# Shaping a helical minibinder against an Actinomadura DUF1876 protein

A single phenylalanine is the only aromatic residue in the site considered here, a helical surface on a DUF1876 domain-containing protein from Actinomadura. The rest of the site consists mostly of aliphatic residues and methionines, interspersed with charged side chains. Everything said here about binding, structures and outcomes alike, comes from computational prediction rather than measurement.

Target sequence: MDTPQLDGWTVRRHDTAPTWTADRRGGLSDTHLEFGCALRVTASSFGELEVRCVAENIKLGIITAAERLAERMMEAELQRREDAHTGRVNGPGGGISV

Starting binder sequence: MKKKRKKRREALRKQKKKFKKIERKIVRKALRKFAKLTASSHHHPSPSEAAKALKSFARAFARMLNALSESPSSEDIIEFIEALD

Computed backbone of the complex, before any changes:
Amino acid sequence: MDTPQLDGWTVRRHDTAPTWTADRRGGLSDTHLEFGCALRVTASSFGELEVRCVAENIKLGIITAAERLAERMMEAELQRREDAHTGRVNGPGGGISV
Amino acid sequence: MKKKRKKRREALRKQKKKFKKIERKIVRKALRKFAKLTASSHHHPSPSEAAKALKSFARAFARMLNALSESPSSEDIIEFIEALD
């Protein structure tokens, strides 16, 4: 039938109660769980379910964006050490970011 | 030669731990601010307005992280973290 879909979630409507449930597909890492991301969301209407799922997707996006920033900081640190070791021209004084 | 490589590995491990602390601080502050936006929707008339505010926060956050990622510096990241408060 026409169960509405939410990106990244498996949606159910309970037959015996006016309750909607969404289960996150793909699971979560221990880090995501530590920061309070949810594997399951419930609501009394689909509109509320959608808002809750959007909020959970944004929370996960915040965590992964911070992870990516930390990785880029480490990559930049490694590049600075390689540049100093090899005698490469200093990037801050002579180059343009691509 | 062995002593240089051991010291290099230790320095890199220490630096990675420092960046991990920064990562966790960004996450906690951003999630705290996001939770406040979610809670304030409880006092607003519609879920649609709450969703709009959440998406606006996400867009601003992504824009700031992109800018920080192009030339990461400790001072800029500290300023970003404080702005989240």

The binder has 85 residues in three helices. Helix 1 runs along the target from E82 to A55 and also meets its phenylalanine, F35. Helix 2 follows the target from around V54 to R72, and helix 3 touches target M73. Each mutant is built on the template, the best design up to that point.

## 1. R24Q/P47L/F61Y/E70Q

For binding to the target, R24Q/P47L/F61Y/E70Q is predicted to be very harmful. In the template, binder R24 forms a salt bridge with target E34 and lies against F35, while binder F61 rests on target I62. Binder P47 only grazes the target, and E70 makes no lasting contact. The mutant cannot be placed reliably, so its contacts are unknown and no single change can be blamed.

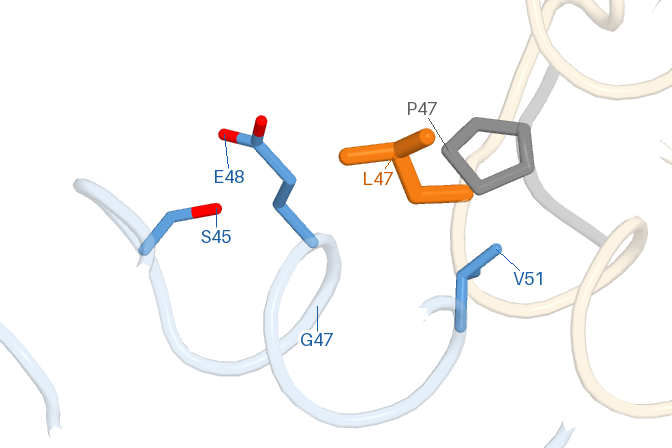
P47L is shown near target S45, G47, E48 and V51, with the old side chain gray, the new one orange and target residues blue. Here and below, any dashes link polar atoms that lie close in one sampled model; the discussion ignores those that don't recur across predictions.

## 2. L12W/L65W

The L12W/L65W mutant is expected to perform far worse than the template. In helix 1, W12 keeps the leucine's contacts with target M74 and L78 but loses R81. In helix 2, W65 adds target L69 to A65, yet nearby binder S69 and P72 let go of target R72 and M73. The bulky indole rings may prevent neighbouring residues from settling against the target.

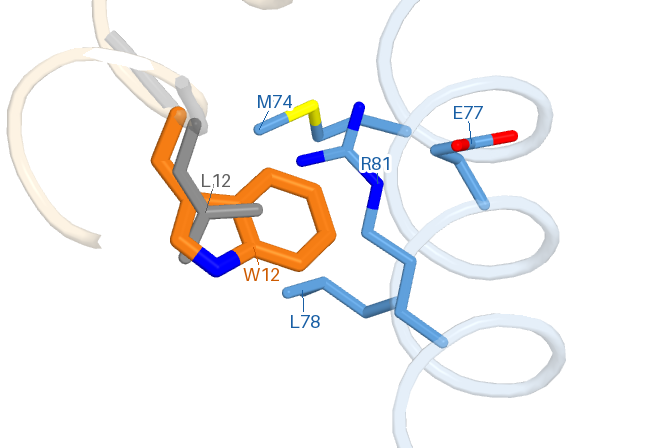
L12W is shown with target M74, E77, L78 and R81.

## 3. A11E/L12Q/K16R/D85N

Modelling estimates that A11E/L12Q/K16R/D85N greatly diminishes binding. Binder L12 originally covers target M74, L78 and R81, and binder K16 also touches M74; A11 and D85 make little or no contact. No dependable bound structure emerges. Placing a polar glutamine on a largely nonpolar patch is one possible cause.

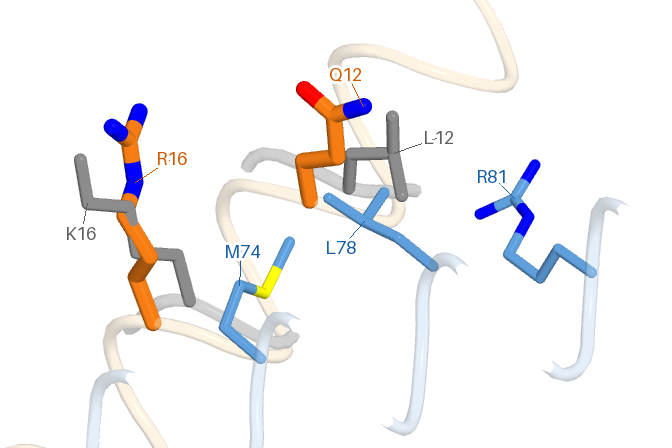
L12Q and K16R are shown beside target M74, L78 and R81, with the mutant laid onto the template's pose.

## 4. R8K/F19L/E23K/L68M

With R8K/F19L/E23K/L68M, the design ranks far below the template in predicted binding. Binder position 8 loses its salt bridge to target E82, and L19 reaches only target M74, whereas the phenylalanine spans M73, M74 and E77. Binder K23 removes a negative charge beside target E67, and M68 trades packing on target L69 for a backbone hydrogen bond to R72. Any gains appear to be outweighed, perhaps by the loss of the ring and the salt bridge.

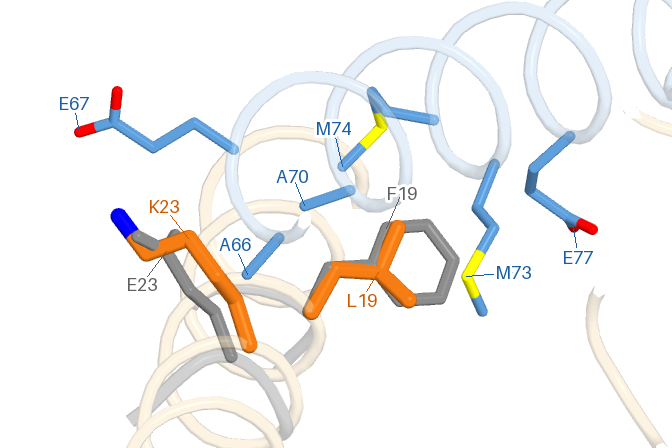
E23K and F19L are shown with target A66, E67, A70, M73, M74 and E77.

## 5. F19Y/V27I/A51L/A58Q

With F19Y/V27I/A51L/A58Q, predicted binding improves, and this mutant becomes the template. Binder Y19 preserves the ring's contacts with target M73, M74 and E77, while I27 adds target A66 to F35 and I63. In helix 2, L51 reaches target E50 and V54, where alanine has no stable contact, and Q58 stays on target I58. Broader nonpolar packing plausibly explains the gain, although the four changes cannot be separated.

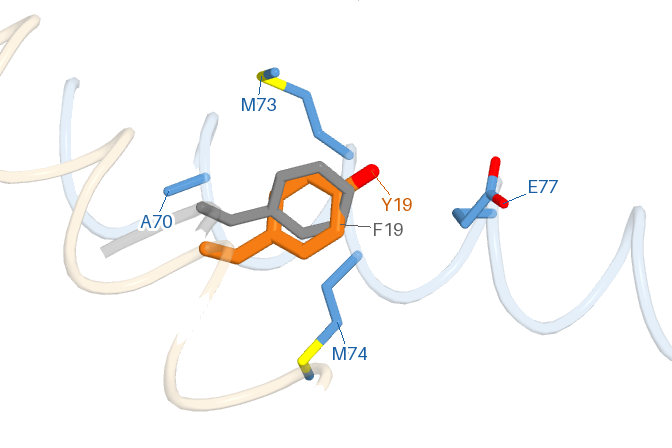
F19Y is shown with target A70, M73, M74 and E77.

## 6. K25P/F34K

Against the new template, K25P/F34K is predicted to leave a much poorer binder. Binder F34 sits among target A55, I58, K59 and I62, whereas K25 has no regular partner. The mutant's position on the target is uncertain, but both changes are chemically suspect: lysine would bring a positive charge into a nonpolar patch beside target K59, and proline could break helix 1.

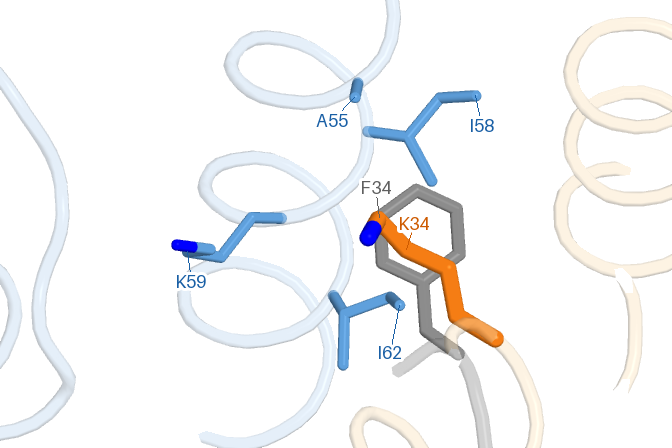
F34K is shown with target A55, I58, K59 and I62.

## 7. E23N/I77L

E23N/I77L is computed to be harmful to binding. Binder N23 replaces the like-charge pairing with target E67 by a hydrogen bond to that residue's backbone, which looks favourable. However, binder position 77 shifts from target L69 and M73 to A66 and L69, and binder I22 also loses M73. Reduced packing around this methionine may cost more than the hydrogen bond returns.

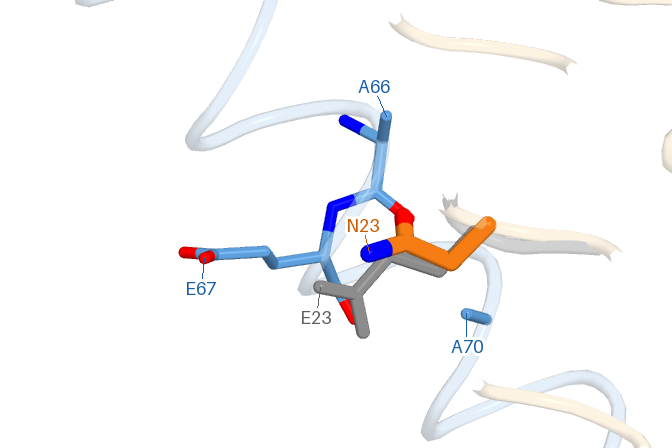
E23N is shown with target A66, E67 and A70.

## 8. R24F/A50M

The R24F/A50M mutant is expected to perform about on par with the template, which is retained. Binder F24 gives up the salt bridge to target E34 but lies against T31 and F35. Binder M50 touches target V51, as the alanine does. The salt bridge therefore seems replaceable, at least when aromatic packing takes its place.

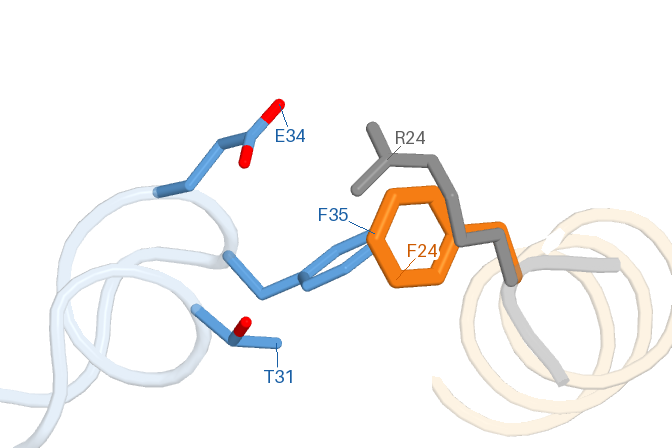
R24F is shown with target T31, E34 and F35.

## 9. Q15M/K16L/Y19Q/I27M

Modelling indicates that Q15M/K16L/Y19Q/I27M sharply diminishes binding. Both new methionines reach further, M15 to target E77 and R81, and M27 to target T31 and E67. Binder L16, however, leaves target M74, and Q19 touches target A70 and M74 without the tyrosine's hold on M73 and E77. As in mutant 4, losing the ring is a plausible cause.

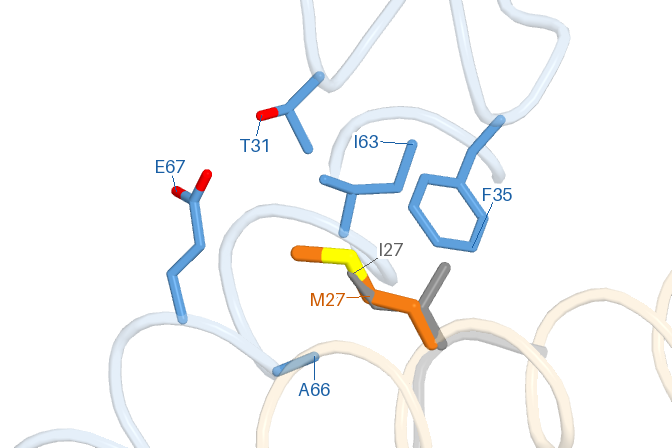
I27M is shown with target T31, F35, I63, A66 and E67.

## 10. L31N/F57M

With L31N/F57M, the design ranks far below the template in predicted binding. Binder L31 originally nestles among target F35, K59 and I62, and binder F57 meets target I58 and I62. No trustworthy complex is obtained for the mutant. A polar asparagine would probably fit poorly in the leucine's hydrophobic surroundings, and it also favours helices less.

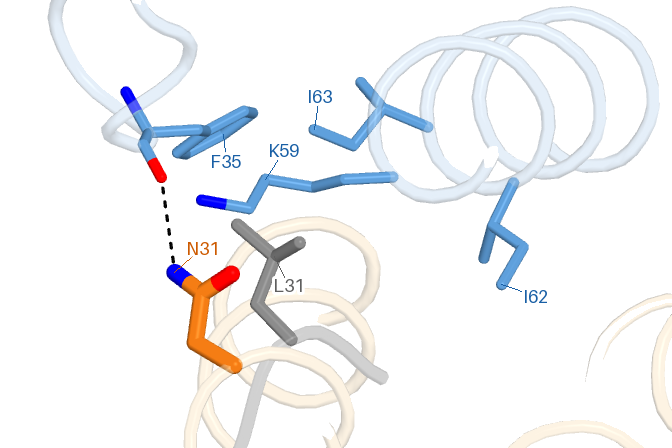
L31N is shown with target F35, K59, I62 and I63.

## 11. Q15L/F57L

With Q15L/F57L, predicted binding holds roughly steady, and neither change is kept. Binder L15 adds target E77 to M74 and L78, while position 57 loses its contacts with target I58 and I62. Unless the two effects cancel, the ring at 57 is dispensable, which points to L31N as the likelier problem in mutant 10.

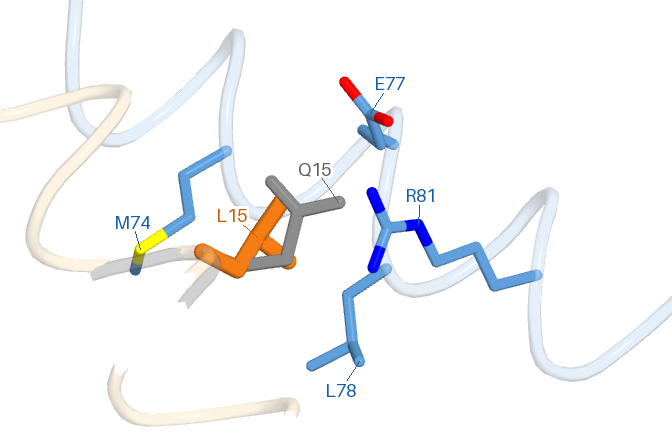
Q15L is shown with target M74, E77, L78 and R81.

## 12. Q15L/E23A

Q15L/E23A is predicted to leave binding essentially unchanged, and the template stays. Binder L15 again gains target E77. Binder A23 removes the like charge near target E67 but only skims A66, E67 and A70. Elsewhere, binder K18 gains a salt bridge and Y19 a hydrogen bond, both to target E77. The contacts do not explain why these apparent gains bring no clear benefit.

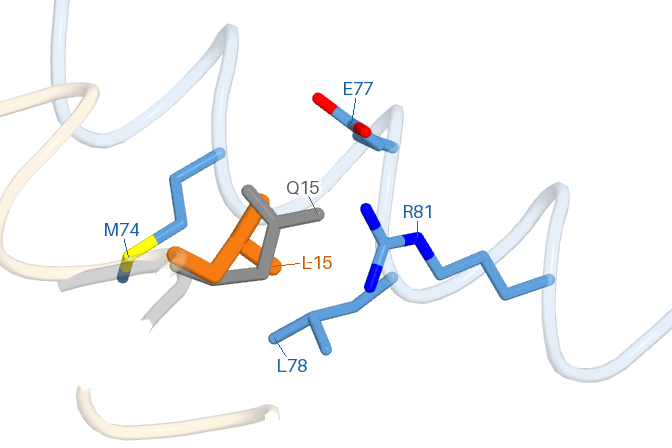
Q15L is shown in this mutant beside target M74, E77, L78 and R81.

## 13. Y19S/L51Y

Y19S/L51Y is predicted to be severely harmful to binding. Binder S19 hydrogen-bonds to the backbone of target A70 but no longer covers M73, M74 and E77. Binder Y51 retains the leucine's partners, target E50 and V54. Suspicion thus falls mainly on position 19, where leucine, glutamine and serine all accompany large losses.

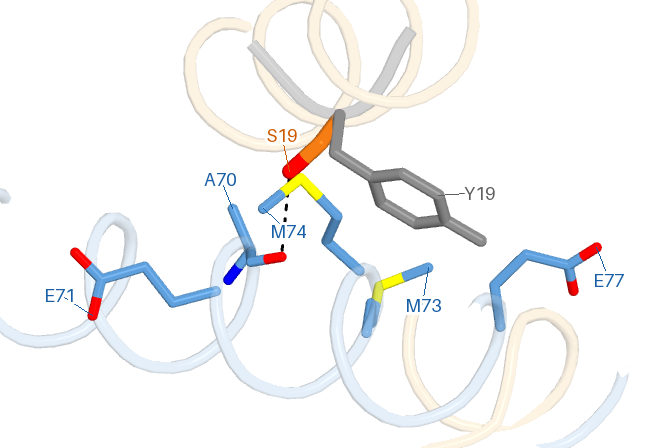
Y19S is shown with target A70, E71, M73, M74 and E77.

## 14. F34Y/L65A

The F34Y/L65A mutant is expected to perform better than the template, and replaces it. Binder Y34 stays against target A55, I58 and K59, gives up I62, and gains a hydrogen bond to the backbone of A55. The binder's new A65 keeps target L69 but no longer touches the target's own A65, while binder F61 gains target A66. The hydrogen bond may anchor the ring, and the smaller side chain may let helix 2 settle; either could contribute.

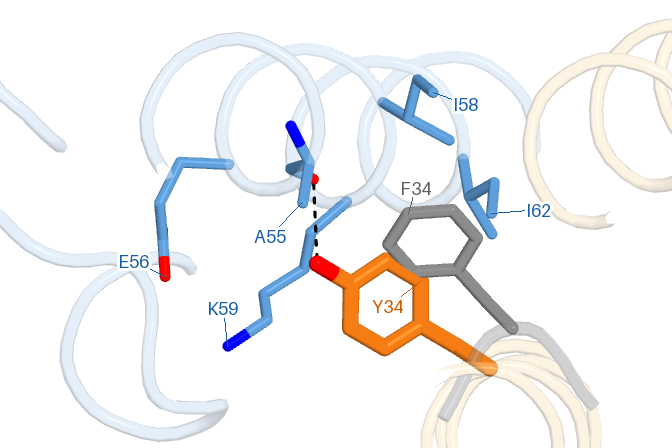
F34Y is shown with target A55, E56, I58, K59 and I62.

## 15. K16I/A65M/S74V/I77W

By the computed estimate, K16I/A65M/S74V/I77W diminishes binding. Binder I16 keeps target M74, and binder V74 gains target M73. Binder W77, however, loses M73 and retains only target L69, while binder position 65 moves from L69 to target A65. Added bulk at 65 and 77 may disturb the fit, consistent with mutant 2 and with the loss of M73 contact in mutant 7.

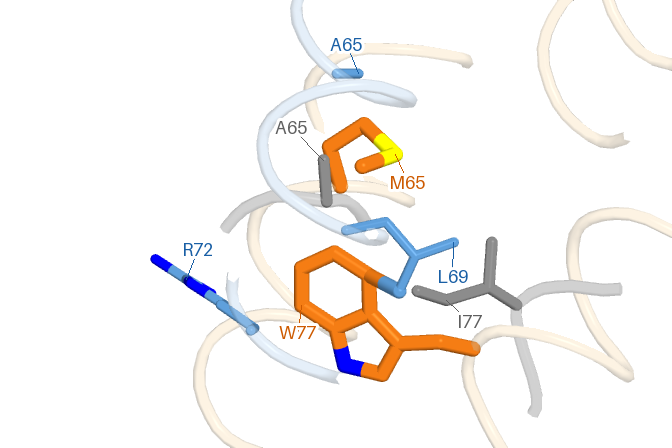
I77W and A65M are shown beside target A65, L69 and R72, with the old binder laid onto the new pose.

## 16. A62E/I77V

With A62E/I77V, the design ranks above the template in predicted binding, and both changes are kept. Binder V77 releases target L69 but holds M73, the reverse of leucine and tryptophan. Binder E62, replacing an alanine with no stable contact, only brushes target G61, I62 and A65. Binder K20 gains a hydrogen bond to target T31, and binder P72 meets target R72. The compact valine may suit this spot, although its effect is not isolated.

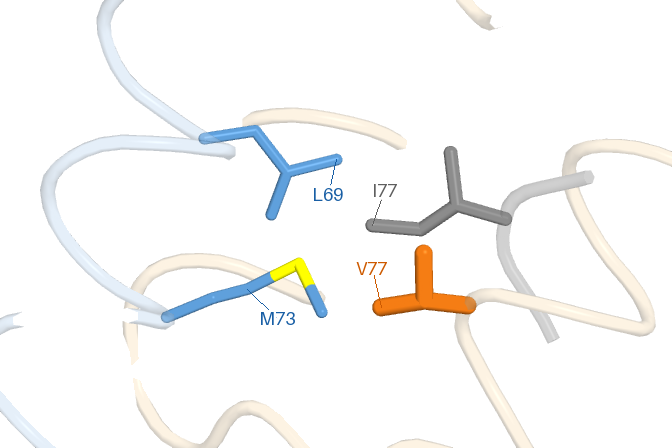
I77V is shown with target L69 and M73.

## The resulting design and what the target favours

Mutant 16 is the best design overall and is predicted to bind far better than the starting design. It carries F19Y/V27I/F34Y/A51L/A58Q/A62E/L65A/I77V.

Final binder sequence: MKKKRKKRREALRKQKKKYKKIERKIIRKALRKYAKLTASSHHHPSPSEALKALKSFQRAFERMANALSESPSSEDVIEFIEALD

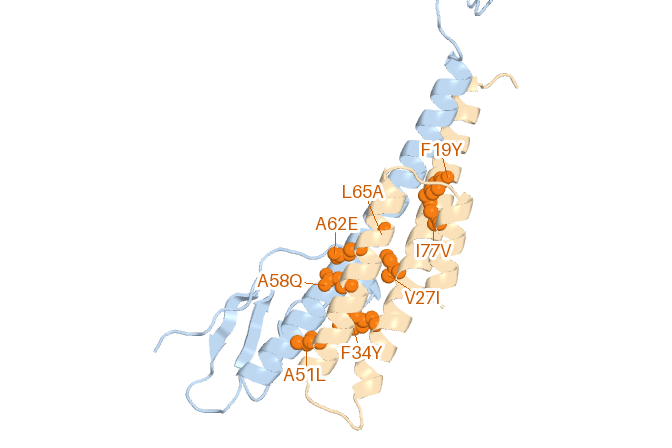
The final complex is shown with the target pale blue, the binder pale orange and side chains that differ from the start as orange spheres.

Because every mutant combines changes, preferences at single positions remain inferences. The predictions favour two aromatic anchors on helix 1: a ring at 19 across target M73, M74 and E77, and a ring at 34, where tyrosine can also hydrogen-bond to the backbone of target A55. Between them, aliphatic side chains at 27 and 31 cover target F35 and I63. On helix 2, the favoured design sets leucine at 51 against target V51, V54 and A55, and keeps L54 and F61 on target I58 and I62. Small side chains are favoured at binder 65 and 77, with 77 still touching target M73.

Binder positions 15, 23, 24 and 57 appear to tolerate some substitution. The predictions argue against removing the ring at 19, placing polar residues at 12 or 31, introducing lysine at 34 or proline within helix 1, and adding bulk at 12, 65 or 77.